# Mutations in a minibinder against a Csn2 family protein

The target is a CRISPR-associated protein of the Csn2 family from Bacillota.

Target sequence: MKLANSKFFETLDFEKGSQTLVVENVELLRTIILQLKFQINNKIGDFILSDKDAILDISKNILLITDVFEISSLSKQLKNKLQQYVESNYDNDDLYQDLYQKLIDFGNDLINSSPYPLCFNQSITKIDMIKLLDIQLEHNYSSLLEEIVDYIDIFSQIIKTKLFVFISLRSYLTGEEFNNFIKIMDYKGIRILLIERYLSLDNSIVDNVQIIDKDLCVI

Starting minibinder, 86 residues: MSLANAIIQLLKILLRIREKYLKKGDPRGRRYWARFKDQLNELLRRFARKQARKGRHVEIVEFSDDESGFEEYYEDILELLEELDD

A model of the two together, with the target as the first chain:
Amino acid sequence: MKLANSKFFETLDFEKGSQTLVVENVELLRTIILQLKFQINNKIGDFILSDKDAILDISKNILLITDVFEISSLSKQLKNKLQQYVESNYDNDDLYQDLYQKLIDFGNDLINSSPYPLCFNQSITKIDMIKLLDIQLEHNYSSLLEEIVDYIDIFSQIIKTKLFVFISLRSYLTGEEFNNFIKIMDYKGIRILLIERYLSLDNSIVDNVQIIDKDLCVI
Amino acid sequence: MSLANAIIQLLKILLRIREKYLKKGDPRGRRYWARFKDQLNELLRRFARKQARKGRHVEIVEFSDDESGFEEYYEDILELLEELDD
């Protein structure tokens, strides 16, 4: 899998692992982030994500994470897909049919006591019940790192996101925490792009660093 | 762990600067070389201090501005890190 934009950087290759792009020029760094965000949201731009020569839709395959402290806000984006995933993996039709019939019986009992001519929705599906229960992610994380790992894993497995792009993640993790994060991502086969202002000497991302200096030269 | 990996990353950056800039006579190469060489030598000093706290005496020869012999130096440092990295 490769990410290309010849205007800004040499092609990033994720075949052998996650990549770090260090951009020491402030204007270029801002431009890369804004144009990537714009293309994800509007499908217009010069970024090309490819996997074995097949061009991938960036809006479907890249998740840009600019603020790791707001990662729980992604739960809203996941909620419908997670509920659909839960529904499609649920196979106890007997329990569903029993609950459905009891719900219809309750609806009839409610309106039978009314002096008014009332009706109710008799087309209640499994997904309707899942939505009523408000099936969602549980938010009981003891650490920021655990929360990040779980959200990325869910996006990778349920949404099928191919590349996760973090802005300045090294600013919020210790060297040990970052090493553990990369090991977990490698084990899961999940590819990360780190976009950083400065090279961190505590960085243990194996050998996969491209540096663009303040004069726009690739080191 | 991260100190050894940071040293390896700097060594690989220095190798790229040599191949991409210094061998081609690009005058920017000397500025990049000096920058990352100084950072490498700082990390090597930290590594030596860390080994000394573990009772190991490691003689670190700091790398000069002369890029000749860098490949041999690179291999020597890799061997050292493999032997002493805990």

The site lay mainly near the target's C terminus, where strands bearing Val209, Ile211, Cys217, Val218 and Ile219 adjoined Leu201 and several acidic residues. The binder met it with helices 1 and 2. All structures and binding effects described here were computed, not measured. Each design was made from, and compared with, the best one so far, called the template.

## Helix 1 along the C-terminal strands

I17V+K20E decreased predicted affinity and left no reliable model of the complex. Binder Ile17 had rested against target Ile219, while Lys20 had formed a salt bridge with target Glu10 and a hydrogen bond to the Val218 backbone. Charge reversal beside Glu10 was a plausible cause, but the smaller valine may have contributed.

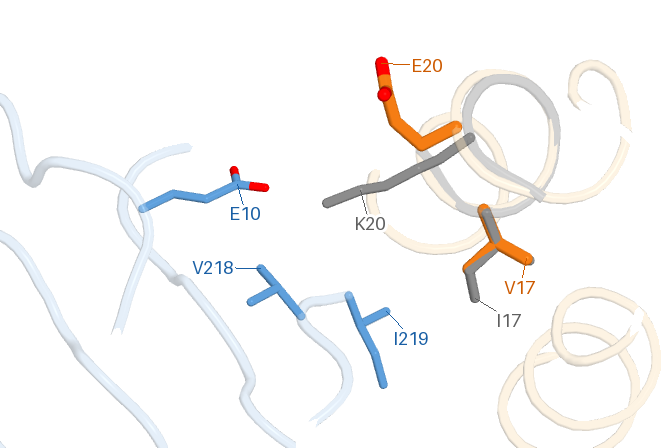
I17V+K20E near target Glu10, Val218 and Ile219, with old side chains in gray, new ones in orange and target residues in blue. Here and below, any dashes link polar atoms that lie close in one sampled model; only those that persist from model to model count as bonds in the text.

Y21L left predicted affinity about the same. Leucine exchanged binder Tyr21's hydrogen bond to the target Val218 backbone for packing against Cys217. Other contacts came and went, including a loss of binder Lys20's bond to Val218, so gains and losses may have balanced.

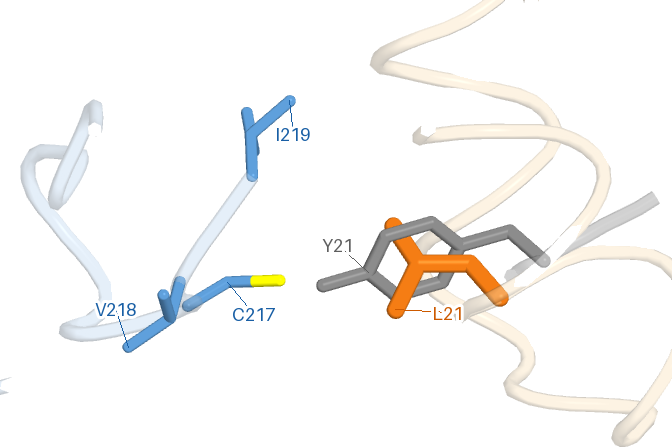
Y21L beside target Cys217, Val218 and Ile219.

Y21F increased predicted affinity and became the template. Phenylalanine also gave up the hydrogen bond, but lay against both Cys217 and Ile219 of the target. An aromatic ring without the hydroxyl apparently suited this nonpolar patch better than tyrosine or leucine.

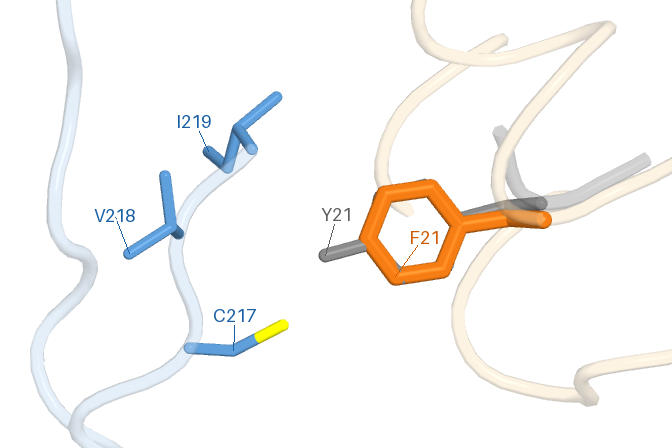
Y21F beside target Cys217, Val218 and Ile219.

With R16S, predicted affinity decreased. Binder Arg16 had hydrogen-bonded to the backbone of target Val209 and Ile219, whereas serine made no lasting contact, probably being too short. Binder Lys20 also lost its bond to Val218, although Arg31 gained a salt bridge with target Asp213.

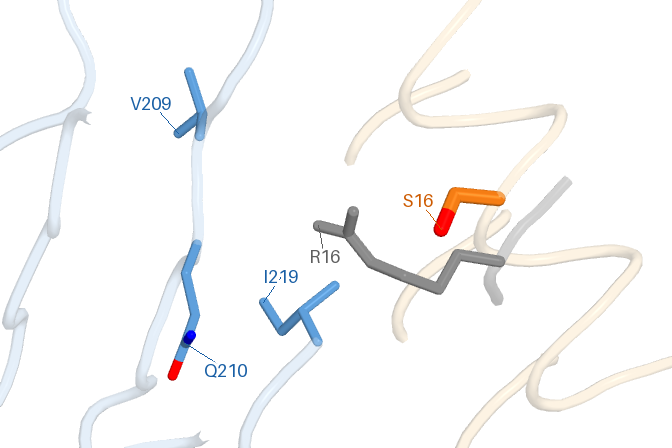
R16S with target Val209, Gln210 and Ile219.

## The loop around target Asn203 and the Cys217 patch

R46D made no appreciable difference to predicted affinity. Arg46, in binder helix 2, had only grazed target Asp202 and Asn203, and aspartate made no persistent contact. The position seemed too peripheral for its charge to matter.

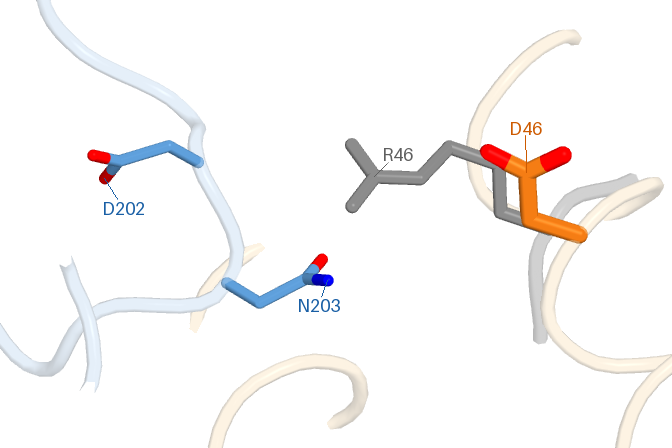
R46D near target Asp202 and Asn203.

S2D+R16L decreased predicted affinity sharply, and the binder could not be placed with confidence. Binder Ser2 had hydrogen-bonded to target Asn179 and touched Asn203 and Ser204. Leucine could not supply Arg16's backbone hydrogen bonds, and aspartate added negative charge near an acidic loop, so either mutation could have been responsible.

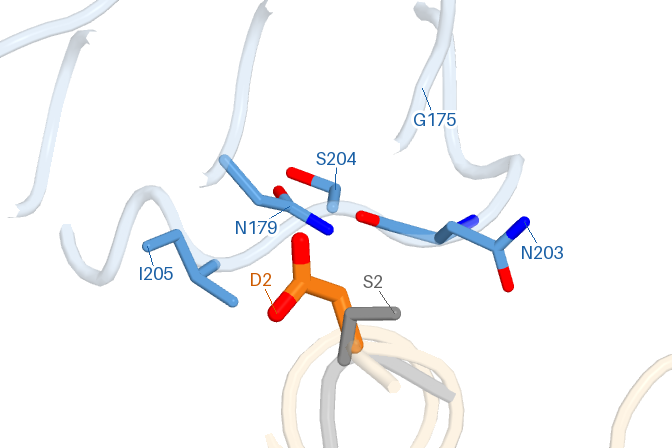
S2D, laid onto the template's pose, near target Asn179, Asn203 and Ser204.

Predicted affinity decreased with N5S+R28Y. Binder Ser5 sat more closely against target Ser204 than asparagine had, but Tyr28 lost the contact that Arg28 made with target Cys217. Binder Ser2 also parted from target Asn203. The two mutations' effects could not be separated.

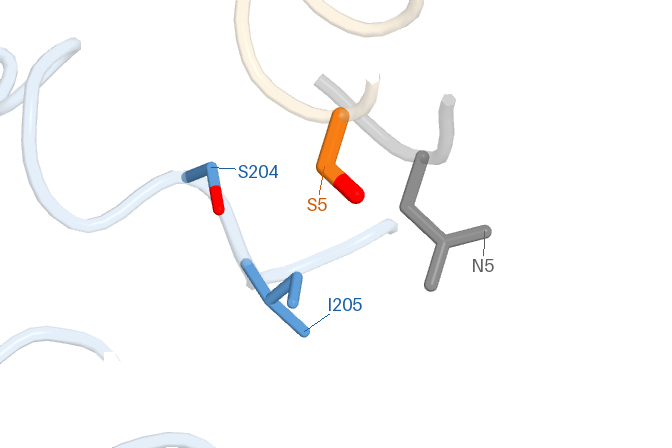
N5S beside target Ser204 and Ile205.

R28L alone also decreased predicted affinity, although leucine still touched target Cys217. Binder Ser2 again lost target Asn203, while Arg31 gained a salt bridge with target Asp213. These contacts did not clearly explain the result; arginine's positive charge may have been useful near this acidic surface.

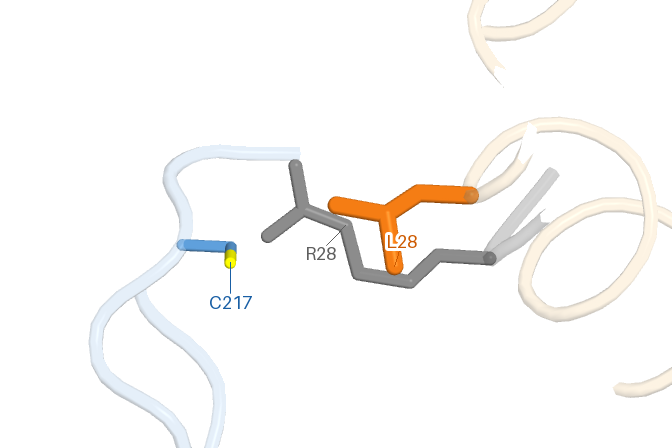
R28L beside target Cys217.

S2A+Q9L raised predicted affinity, and both mutations were carried forward. Binder Ala2 kept the contact with target Asn203 but lost those with Asn179 and Ser204. Leu9 traded glutamine's packing and backbone hydrogen bond at target Asp207 for contact with Val209, and binder Arg31 paired with target Asp213. Nonpolar packing may have outweighed the lost hydrogen bonds, though neither mutation was tested alone.

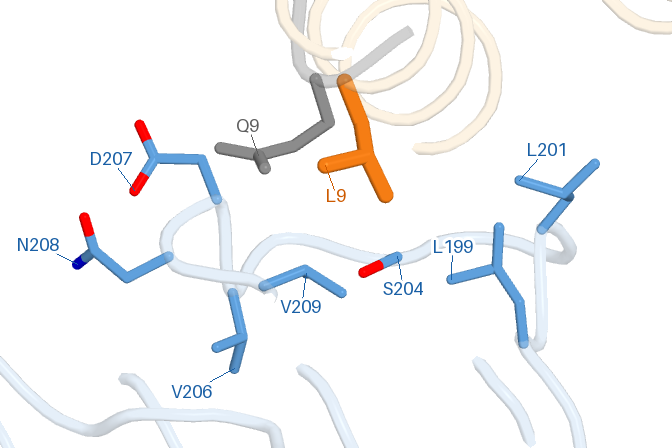
Q9L among target Leu201, Val206, Asp207 and Val209.

## The Asp213–Asp215 region and the binder's outlying positions

Y32K increased predicted affinity and gave the next template. Binder Tyr32 had hydrogen-bonded to target Asp213; lysine formed salt bridges with Asp213 and Asp215 while still lying against Cys217 and Ile219. Its charged tip and aliphatic stem probably matched this mixed surface. Elsewhere, binder Ile13 reached target Ile211 and Arg16 settled against Ile219, while Phe21 and Phe36 left Ile219 and Arg31 lost its bridge to Asp213.

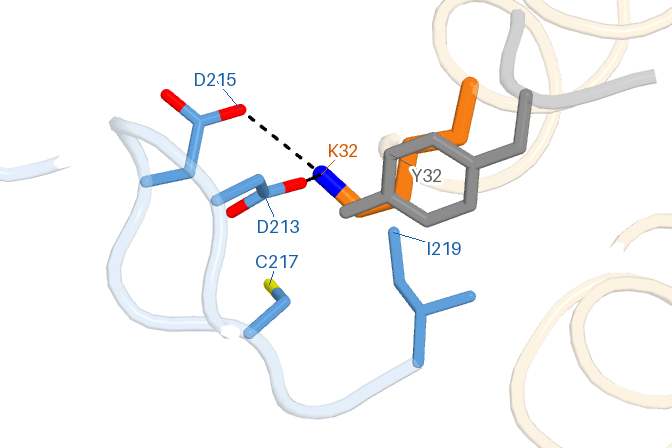
Y32K with target Asp213, Asp215, Cys217 and Ile219.

After R18Y, predicted affinity was essentially unchanged. Neither residue at this helix 1 position engaged the target consistently, and a new contact between binder Lys12 and target Val206 brought no evident benefit.

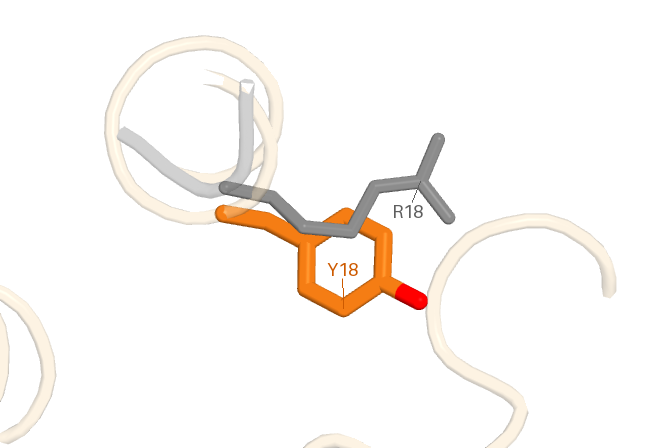
R18Y, with no target residue close enough to be drawn.

F36Y likewise left predicted affinity level. Binder Phe36 had leaned on target Leu199, whereas tyrosine only brushed Glu24, Leu199, Ile211 and Ile219. The added hydroxyl appeared to be tolerated without finding a steady partner.

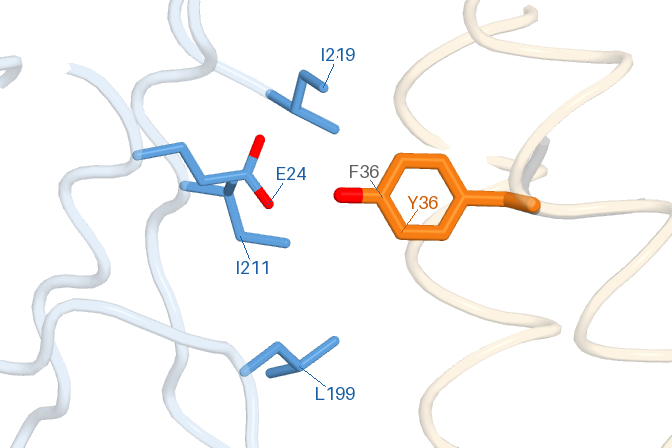
F36Y near target Glu24, Leu199, Ile211 and Ile219.

A48K had little effect on predicted affinity. Neither alanine nor lysine at this helix 2 position held contact with the target, so the added charge was presumably too remote to help.

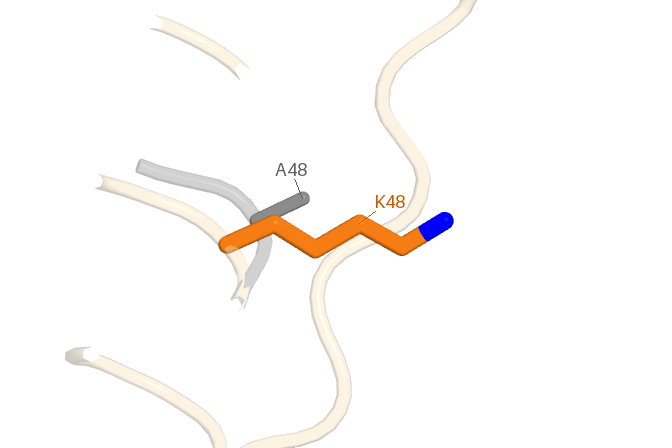
A48K, with no target residue in drawing range.

Y74E caused a large decrease in predicted affinity, with no dependable bound structure. Tyr74, in binder helix 3, had made no stable target contact, so the interface did not explain the loss. Replacing an aromatic ring with a charge may have disturbed the binder's own fold.

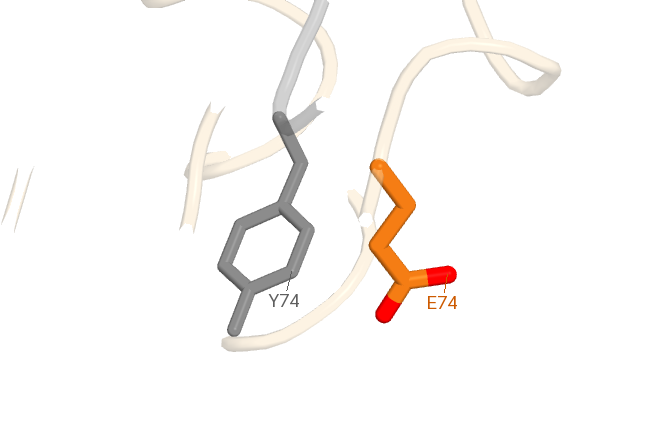
Y74E, laid onto the template's pose, with no target residue near enough to show.

## The Leu201–Asp207 loop and the helix 2 contacts

L9A+K32R increased predicted affinity, and this design became the template. Binder Arg32 retained lysine's salt bridges to target Asp213 and Asp215 and its packing against Cys217 and Ile219. Ala9 touched target Leu201, Asp202 and Val206 instead of Val209, and binder Asn5, Ile8 and Lys12 gained contacts with target Asn203. The smaller side chain may have let helix 1 approach the loop, but arginine could also have contributed.

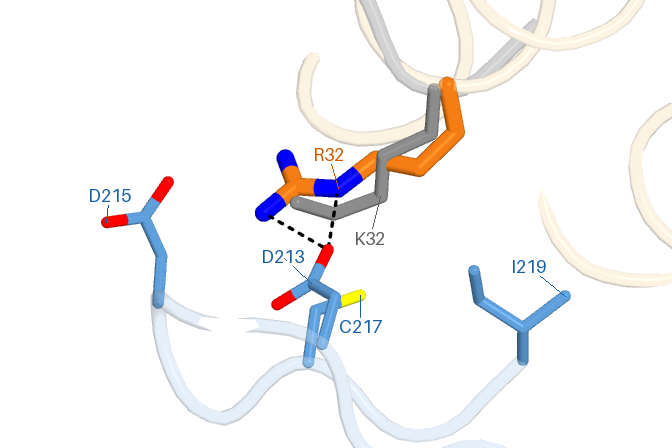
K32R with target Asp213, Asp215, Cys217 and Ile219.

With K12E+R28E, predicted affinity decreased steeply and no trustworthy binding mode emerged. Binder Lys12 had formed a salt bridge with target Asp207, hydrogen-bonded to Asn203 and touched Val206, while Arg28 had rested on target Cys217. Repulsion between the glutamates and the acidic site was a likely cause, though their separate shares were unknown.

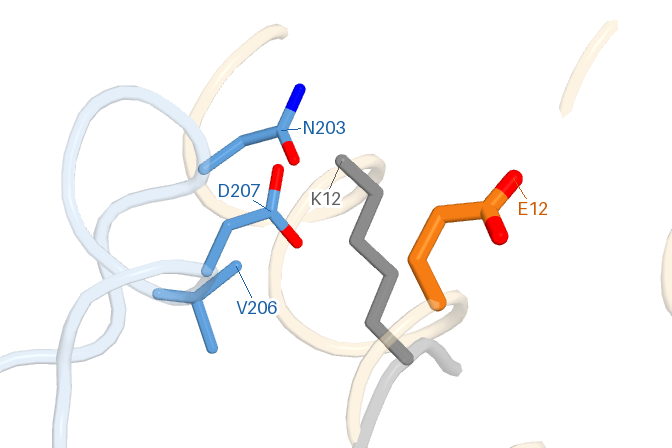
K12E, laid onto the template's pose, near target Asn203, Val206 and Asp207.

## The interface as a whole

The best design differed from the start by S2A+Q9A+Y21F+Y32R. Its predicted affinity was far higher, and its interface was modelled with confidence.

Final sequence: MALANAIIALLKILLRIREKFLKKGDPRGRRRWARFKDQLNELLRRFARKQARKGRHVEIVEFSDDESGFEEYYEDILELLEELDD

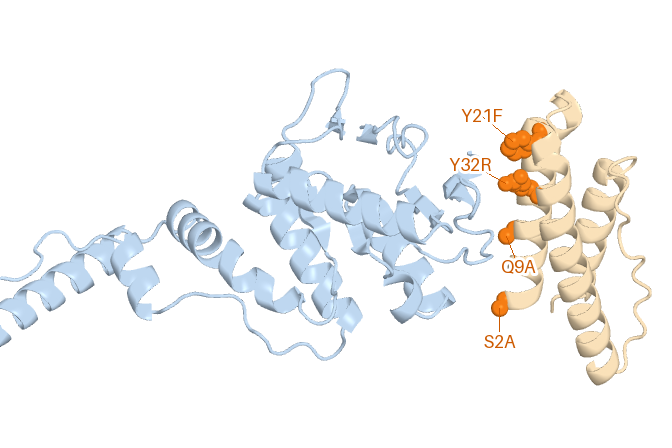
The final complex, with the target in pale blue, the binder in pale orange and side chains that differ from the start as orange spheres.

The predictions favored long, basic binder side chains around a nonpolar center. Lysine or arginine at position 32 paired with target Asp213 and Asp215 while covering Cys217 and Ile219. Binder Lys12, Lys20, Arg31 and Arg35 met target Asp207, Glu10, Asp215 and Glu24, respectively. Arginine was preferred to serine at position 16, where it reached the target backbone, and to leucine at position 28, beside Cys217.

At the center, the models favored phenylalanine at binder position 21, against target Cys217. Binder Ile17 and Phe36 covered target Ile219, with Phe36 also on Leu199, and Ala6 and Leu10 covered Leu201. Alanine at binder position 9 suited the adjoining loop, although it was only tested together with Arg32.

The predictions argued against shortening binder Arg16, removing the charge at position 28 or replacing Tyr74 with glutamate. Designs with acidic residues at positions 2, 12, 20 or 28 also lost predicted affinity, though each carried a second mutation. The substitutions tried at the outlying positions 18, 46 and 48 offered no predicted gain.